User: The target is a PASTA domain-containing protein from Arthrobacter.

Target sequence: MAAAAPTAAAIIPATAVIPANVVGMNAEALDDELSLLGFKKVIYNSDTGKTVLLLSNWTVTGIDNAGAEQAVDKAVVVHVTK

Starting nanobody: QVQLQESGGGLEQPGGSLRLSCATSGVTSPILNMGWYRQAPGKQRELVATFILGEPTVYADFVEGRFTISRDNAKNTVYLQMNGLRPEDTAVYYCHALIAYYNPYSAQRYWGQGTQVTVSS

Co-folded model of the target and the binder:
Amino acid sequence: MAAAAPTAAAIIPATAVIPANVVGMNAEALDDELSLLGFKKVIYNSDTGKTVLLLSNWTVTGIDNAGAEQAVDKAVVVHVTK
Amino acid sequence: QVQLQESGGGLEQPGGSLRLSCATSGVTSPILNMGWYRQAPGKQRELVATFILGEPTVYADFVEGRFTISRDNAKNTVYLQMNGLRPEDTAVYYCHALIAYYNPYSAQRYWGQGTQVTVSS
């Protein structure tokens, strides 16, 4: 019974739940929360068509897939305005 | 892929100095914001100093003129010169960058792994 090959060293992404009820948060504060949850890739999309230069100047207007469990190495998309 | 690597942390006495370095690689889009945050035990990560594309450099109020951010584009490296160190400056210092993501209205934040600064008498 040679059924077990050695397990290759695998990177198994952890998952976390994307926060809900984030509208109105400061974008820097949400970034901190997402970091603590383990999310490694966060994309900030401007609702105003202005460049997102400093997150602390921006307010969250939404987050894609709120409440969903997602791999921490997949992008989380946050919508922001100022 | 973008990578940020800090160095230059260490143990220092009050009033002393350290120079932190952050080497970058893999950057293929405009850097919108790049600089330094820090996190002390039990505290939230906080901005220290950052370059902002097309805007004046920002320093946190607690810096009080003691730290200076600079860069060497030939080496793809950003520095934080820290003078007049105090025990309350003890923290892990993180390099960060906010880099344009496919278009100028989207951005992705990147972090280094951090370098420890300890200031004690």

Model: The structures and outcomes discussed here are a model's predictions, plausible but untested by experiment.

User: Numbering each chain sequentially, the first mutant has Val58Glu in CDR2 and Gln108Met in CDR3. Val58 has no persistent target contact, while Gln108 rests against the target's Lys41 and Ile43. Is the pair expected to enhance affinity or reduce it?

Model: It is expected to reduce it. Glu58 grazes target Leu54, and Met108 keeps the glutamine's partners. These contacts don't explain the loss. The starting design stays.

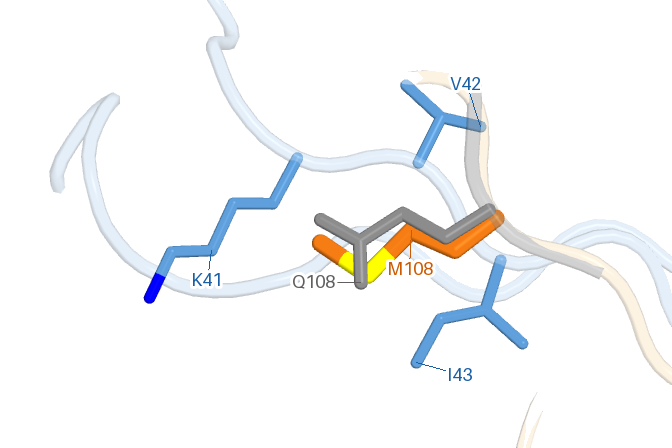
Gln108Met beside target Lys41 and Ile43, with the old side chain gray, the new one orange and target residues blue. Only one of the repeated predictions is pictured each time, with dashes for its possible hydrogen bonds; the description keeps to bonds found in a majority of the models.

User: Next come Leu98Tyr, Tyr101Gln and Tyr105Leu, all in CDR3. Leu98 touches target Val52 and Leu53, and Tyr101 touches target Ile43. Tyr105 lies against target Gly49 and Lys50 and pairs backbones with Ser46. Is this mutant predicted to bind more weakly than the start, or more strongly?

Model: Much more weakly, most likely. No reliable binding arrangement emerges. Reshaping several packing side chains together may spoil the fit.

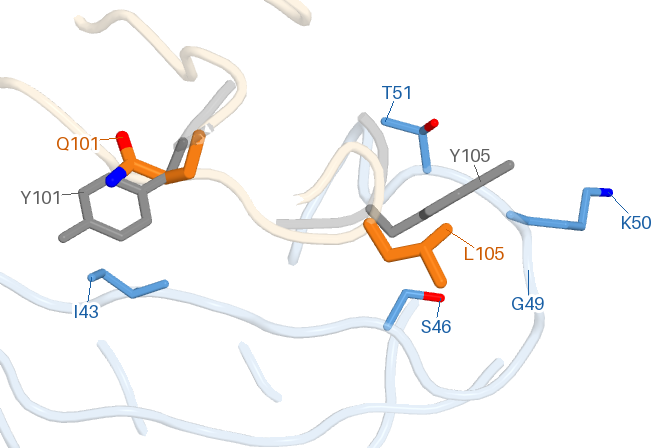
Tyr105Leu and Tyr101Gln near target Ile43, Ser46 and Gly49.

User: What is your verdict on Glu55Leu, Leu98Ile and Tyr105Trp? Glu55, in CDR2, brushes target Leu53, while Leu98 and Tyr105 lie against that same target loop.

Model: Unfavourable; predicted binding drops sharply, and the binder's placement is uncertain. Isoleucine's branching or tryptophan's bulk might fit the loop poorly.

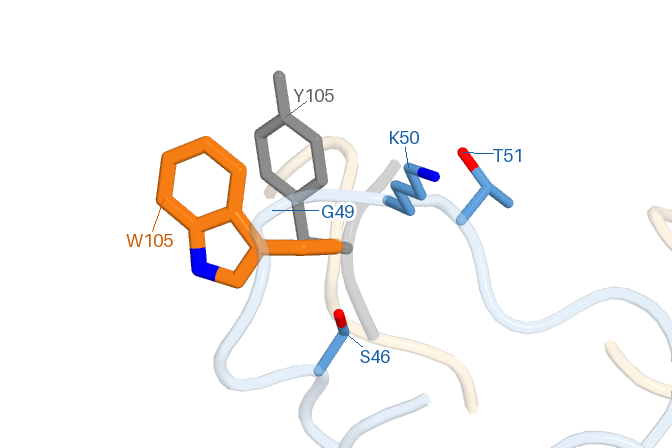
Tyr105Trp beside target Ser46, Gly49 and Lys50.

User: Asn33, in CDR1, hydrogen-bonds to the backbone of target Leu53, and Tyr101 covers target Ile43. Asn33Asp with Tyr101Gly would be expected to impair recognition. True?

Model: True, according to the prediction. Asp33 touches target Leu53 and bonds to the backbone of Leu54, and binder Ala107 reaches target Val52. However, Gly101 makes no lasting contact, and binder Pro104 loses its backbone bond to target Thr51. Those losses may outweigh the gains.

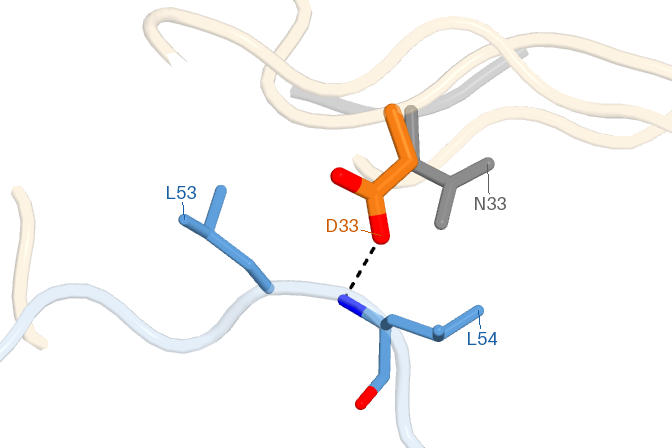
Asn33Asp beside target Leu53 and Leu54.

User: Ile52, in CDR2, sits against target Leu53 and Leu54, and Tyr101 against target Ile43. Do Ile52Ser and Tyr101Leu push predicted affinity up or down?

Model: Down, in the model. Leu101 keeps target Ile43, but Ser52 reaches only Leu53. Binder Pro104 again loses its bond, although Tyr105 gains one to target Gly49's backbone and binder Arg109 meets target Leu55. A small polar serine probably covers the leucine pair poorly.

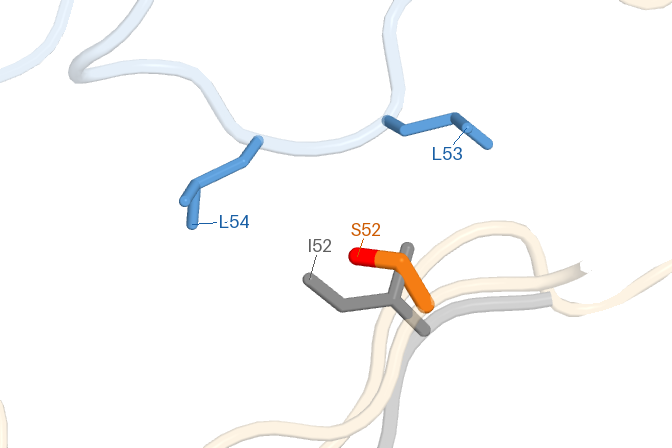
Ile52Ser beside target Leu53 and Leu54.

User: What is the expected outcome of Asn33Tyr, Tyr101Leu and Tyr105Thr? The old residues meet the target at Leu53, at Ile43 and around Ser46, respectively.

Model: Greatly diminished binding is predicted, with no dependable complex to inspect. Tyrosine may be too large for binder position 33, though its effect isn't isolated.

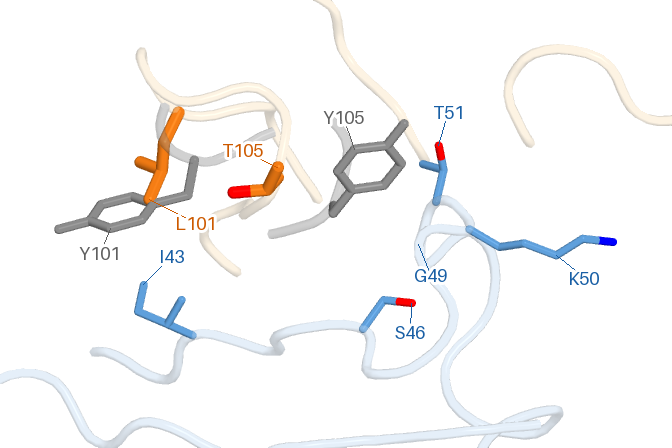
Tyr105Thr and Tyr101Leu, overlaid on the earlier pose near target Ile43 and Ser46.

User: Asn33 bonds to target Leu53, Pro104's backbone bonds to target Thr51, and Gln108 touches target Lys41 and Ile43. Are Asn33Thr, Pro104Glu and Gln108Met expected to enhance affinity or reduce it?

Model: They are expected to enhance it, and all are carried forward. Thr33 nestles against target Leu53, which binder Leu32 no longer touches. Glu104 skims target Thr51 and Val52, and Met108 retains Lys41 and Ile43. Threonine's methyl group and methionine's greasy chain may suit these nonpolar surfaces, but no single substitution can take the credit.

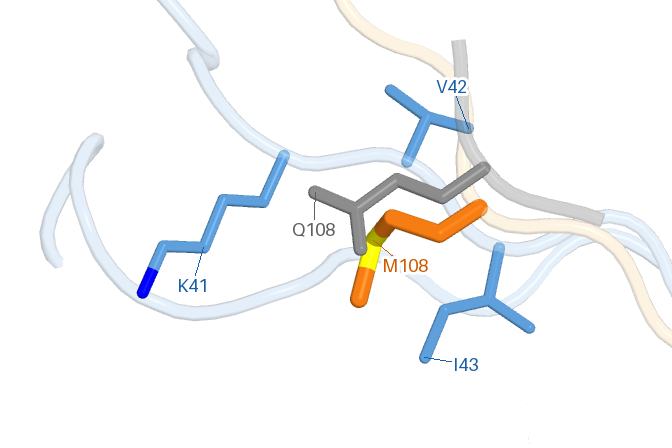
Gln108Met beside target Lys41, Val42 and Ile43.

User: Now take Tyr105Val, Ser106Met and Arg109Asp. Tyr105 and Ser106 bond to target Ser46 and Asn45, respectively. Arg109 forms a salt bridge with target Asp31, pairs backbones with Val42 and touches Tyr44. Is modelled binding weaker or stronger than in the best design so far?

Model: Far weaker, the model suggests, and it finds no convincing pose. Asp109 would plausibly turn attraction to target Asp31 into repulsion.

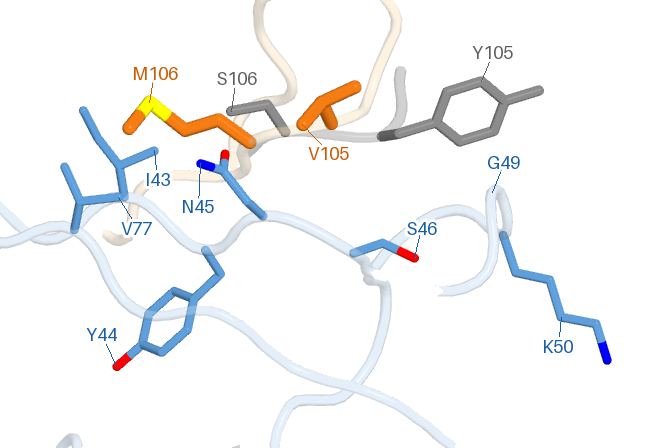
Tyr105Val and Ser106Met, overlaid on the earlier pose near target Asn45 and Ser46.

User: Thr33 touches target Leu53, while Tyr105 and Ala107 pair with the backbones of target Ser46 and Tyr44. How would you judge Thr33Trp, Tyr105Asp and Ala107Ser?

Model: Very unfavourably; computed binding falls steeply. The new contacts are unresolved, but tryptophan could crowd the target loop around Leu53.

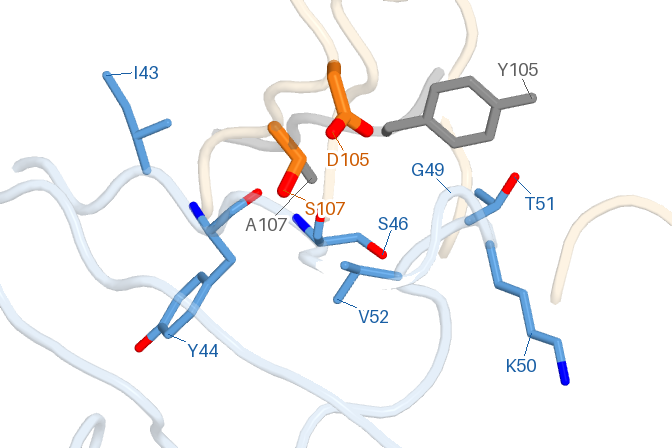
Tyr105Asp and Ala107Ser, overlaid on the earlier pose near target Tyr44 and Ser46.

User: Glu55Arg, Tyr105Trp and Arg109His replace residues that meet target Leu53, Ser46 and Asp31, respectively. Is it true that they are predicted to impair recognition?

Model: True, and the predicted damage is severe. No trustworthy pose remains. Histidine, shorter and mostly uncharged, is probably a poor substitute in the salt bridge.

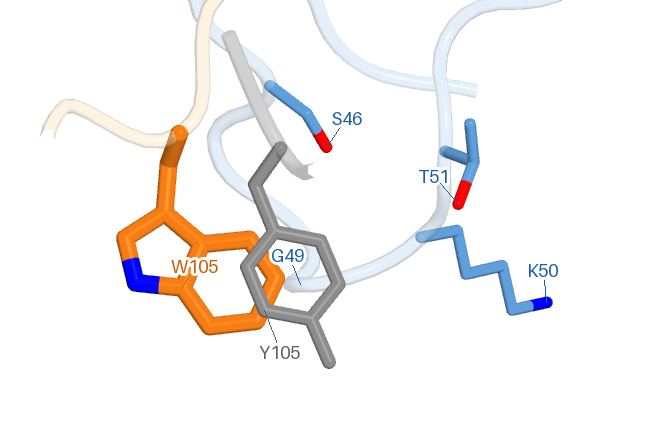
Tyr105Trp, overlaid on the earlier pose near target Ser46, Gly49 and Lys50.

User: Ile52 covers target Leu53 and Leu54, the binder's own Leu53 grazes target Leu53, and Arg109 holds target Asp31. Which way do Ile52Val, Leu53Arg and Arg109Phe move computed affinity?

Model: Far down, by prediction, with the binding geometry left in doubt. Phenylalanine cannot form a salt bridge, which may be part of the reason.

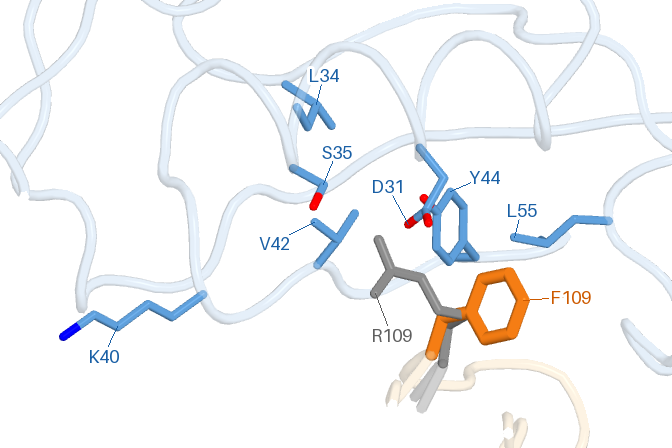
Arg109Phe near target Asp31, Val42 and Tyr44.

User: What outcome do you expect from Met34Gln, Val58Glu and Leu98Met? Met34, in CDR1, has no stable target contact, Val58 brushes target Leu54, and Leu98 touches target Val52, Leu53 and Leu55.

Model: Improved binding is expected, making this the best design so far. Gln34 stays off the target, Glu58 still only brushes Leu54, and Met98 keeps just Leu55. In the binder's framework, Arg45 gains a hydrogen bond to target Ser35. Flexible methionine may let the binder settle differently, but the contacts offer no clear explanation.

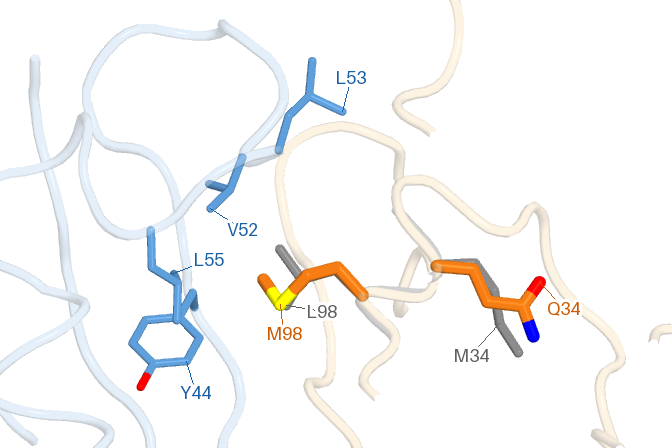
Leu98Met and Met34Gln, with target Val52, Leu53 and Leu55.

User: Glu104's backbone now bonds to target Thr51, Tyr105's to target Ser46, and Ser106 bonds to target Asn45. Are Glu104Ser, Tyr105Asp and Ser106His expected to be affinity-enhancing or affinity-reducing?

Model: They are expected to be strongly reducing. The binder cannot be placed with confidence. Histidine may be too bulky where serine meets the target strand.

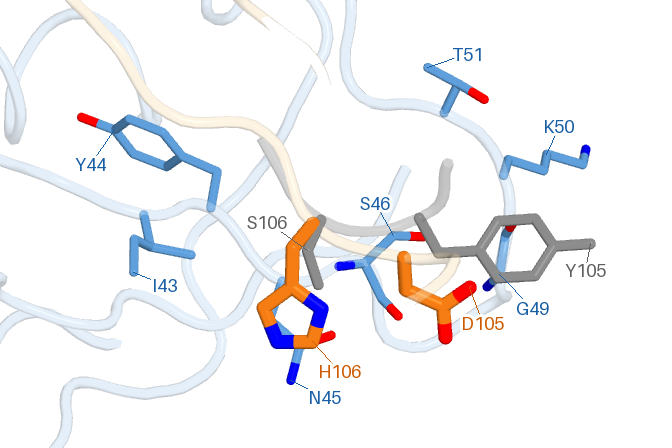
Tyr105Asp and Ser106His near target Asn45, Ser46 and Gly49.

User: Thr33Ile, Glu104Asp and Ser106Arg change the partners of target Leu53, Thr51 and Asn45. Is this mutant expected to bind more weakly or more strongly than the best design so far?

Model: Much more weakly, in the prediction. Ile33 keeps target Leu53, but Asp104 only skims Thr51, and Arg106 leans on Asn45 without the hydrogen bond. Binder Tyr37 also loses its bond to target Glu28, and binder Tyr105 leaves target Lys50. The lost hydrogen bonds probably contribute.

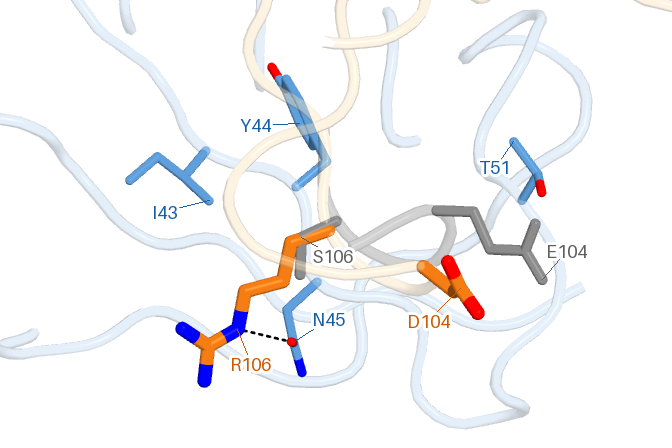
Ser106Arg and Glu104Asp near target Asn45 and Thr51.

User: Tyr102, in CDR3, makes no consistent target contact. Tyr105 pairs with target Ser46 and lies against Gly49 and Lys50. What verdict would you give Tyr102Gly with Tyr105Ser?

Model: Favourable; modelled binding rises, and both substitutions are kept. Ser105 preserves the backbone bond to target Ser46 and the contact with Gly49, giving up Lys50. The ring therefore seems dispensable, and earlier mutants at this position may have suffered from their other substitutions. Either change could supply the gain.

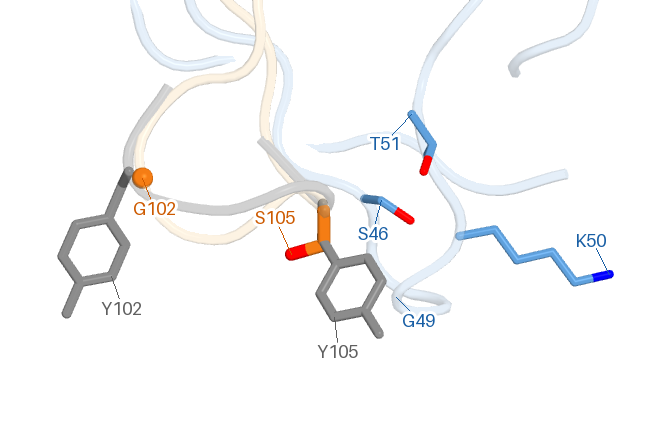
Tyr105Ser and Tyr102Gly, with target Ser46, Gly49 and Lys50.

User: Thr33 touches target Leu53, and Tyr101 target Ile43. Arg109 now bonds to target Ser35 and the Lys40 backbone, besides Asp31 and Val42. Thr33Pro, Tyr101Trp and Arg109Val would be expected to impair recognition. True?

Model: True; recognition is predicted to suffer badly, leaving no well-defined complex. Valine cannot make arginine's side-chain bonds, and proline may also distort CDR1.

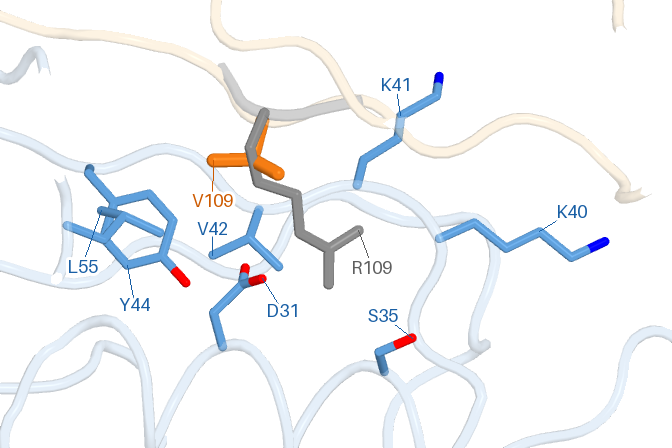
Arg109Val near target Asp31, Ser35 and Val42.

User: Glu104 now only grazes target Thr51, while Arg109 holds that network around target Asp31. In your opinion, do Glu104Thr and Arg109Tyr raise predicted affinity or lower it?

Model: They lower predicted affinity greatly. Thr104 lightly touches target Thr51 and Val52. Tyr109 rests on target Asp31 and Leu55 with none of arginine's bonds. Binder Arg45 and Trp111 also lose their bonds to target Ser35 and Asp31, respectively. Losing this polar network is the likeliest cause.

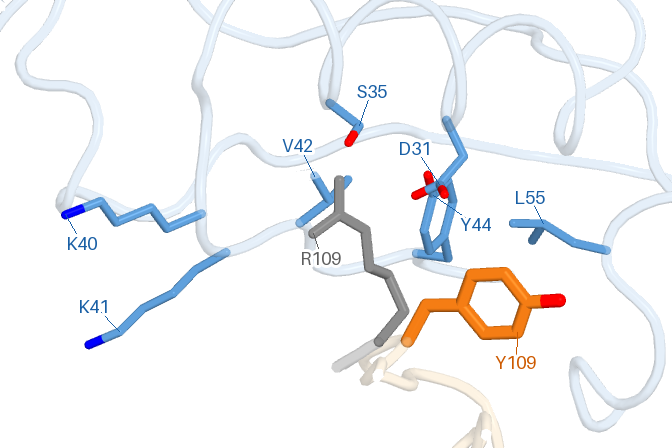
Arg109Tyr near target Asp31, Ser35 and Leu55.

User: Which design is best overall?

Model: The one carrying Asn33Thr, Met34Gln, Val58Glu, Leu98Met, Tyr102Gly, Pro104Glu, Tyr105Ser and Gln108Met. It is predicted to bind far better than the start, with a confidently modelled interface.

Final sequence: QVQLQESGGGLEQPGGSLRLSCATSGVTSPILTQGWYRQAPGKQRELVATFILGEPTEYADFVEGRFTISRDNAKNTVYLQMNGLRPEDTAVYYCHAMIAYGNESSAMRYWGQGTQVTVSS

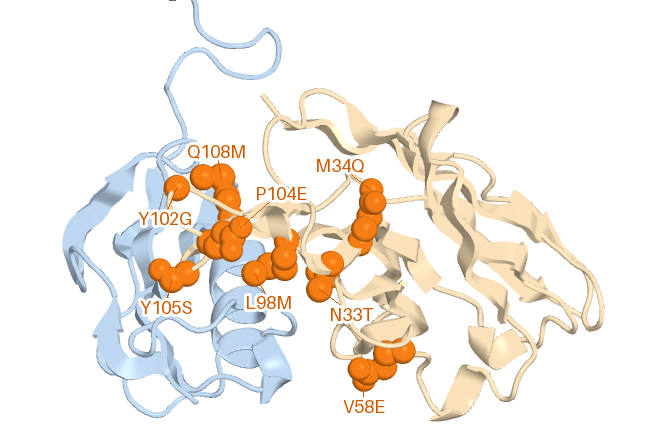
The final complex, with the target pale blue, the binder pale orange and the substituted side chains as orange spheres.

User: What does this target want from a binder?

Model: The predictions favour a CDR3 lying along the target's strand, with binder positions 105, 107 and 109 pairing backbones with target Ser46, Tyr44 and Val42. Small side chains serve at 105 to 107, including Ser106 for its bond to target Asn45. Arg109 appears central, reaching Asp31 and Ser35 on the target's helix, which the binder's framework residues Tyr37, Arg45 and Trp111 also engage.

Nonpolar packing completes the interface. Binder Tyr101 and Met108 cover target Ile43, while binder Thr33, Ile52 and Met98 cover the target's leucines 53 to 55.

The predictions argue against replacing binder Arg109, putting bulky residues at 33 or 106, or stripping away the packing at 52 or 101. Since every mutant combines substitutions, these preferences remain inferences.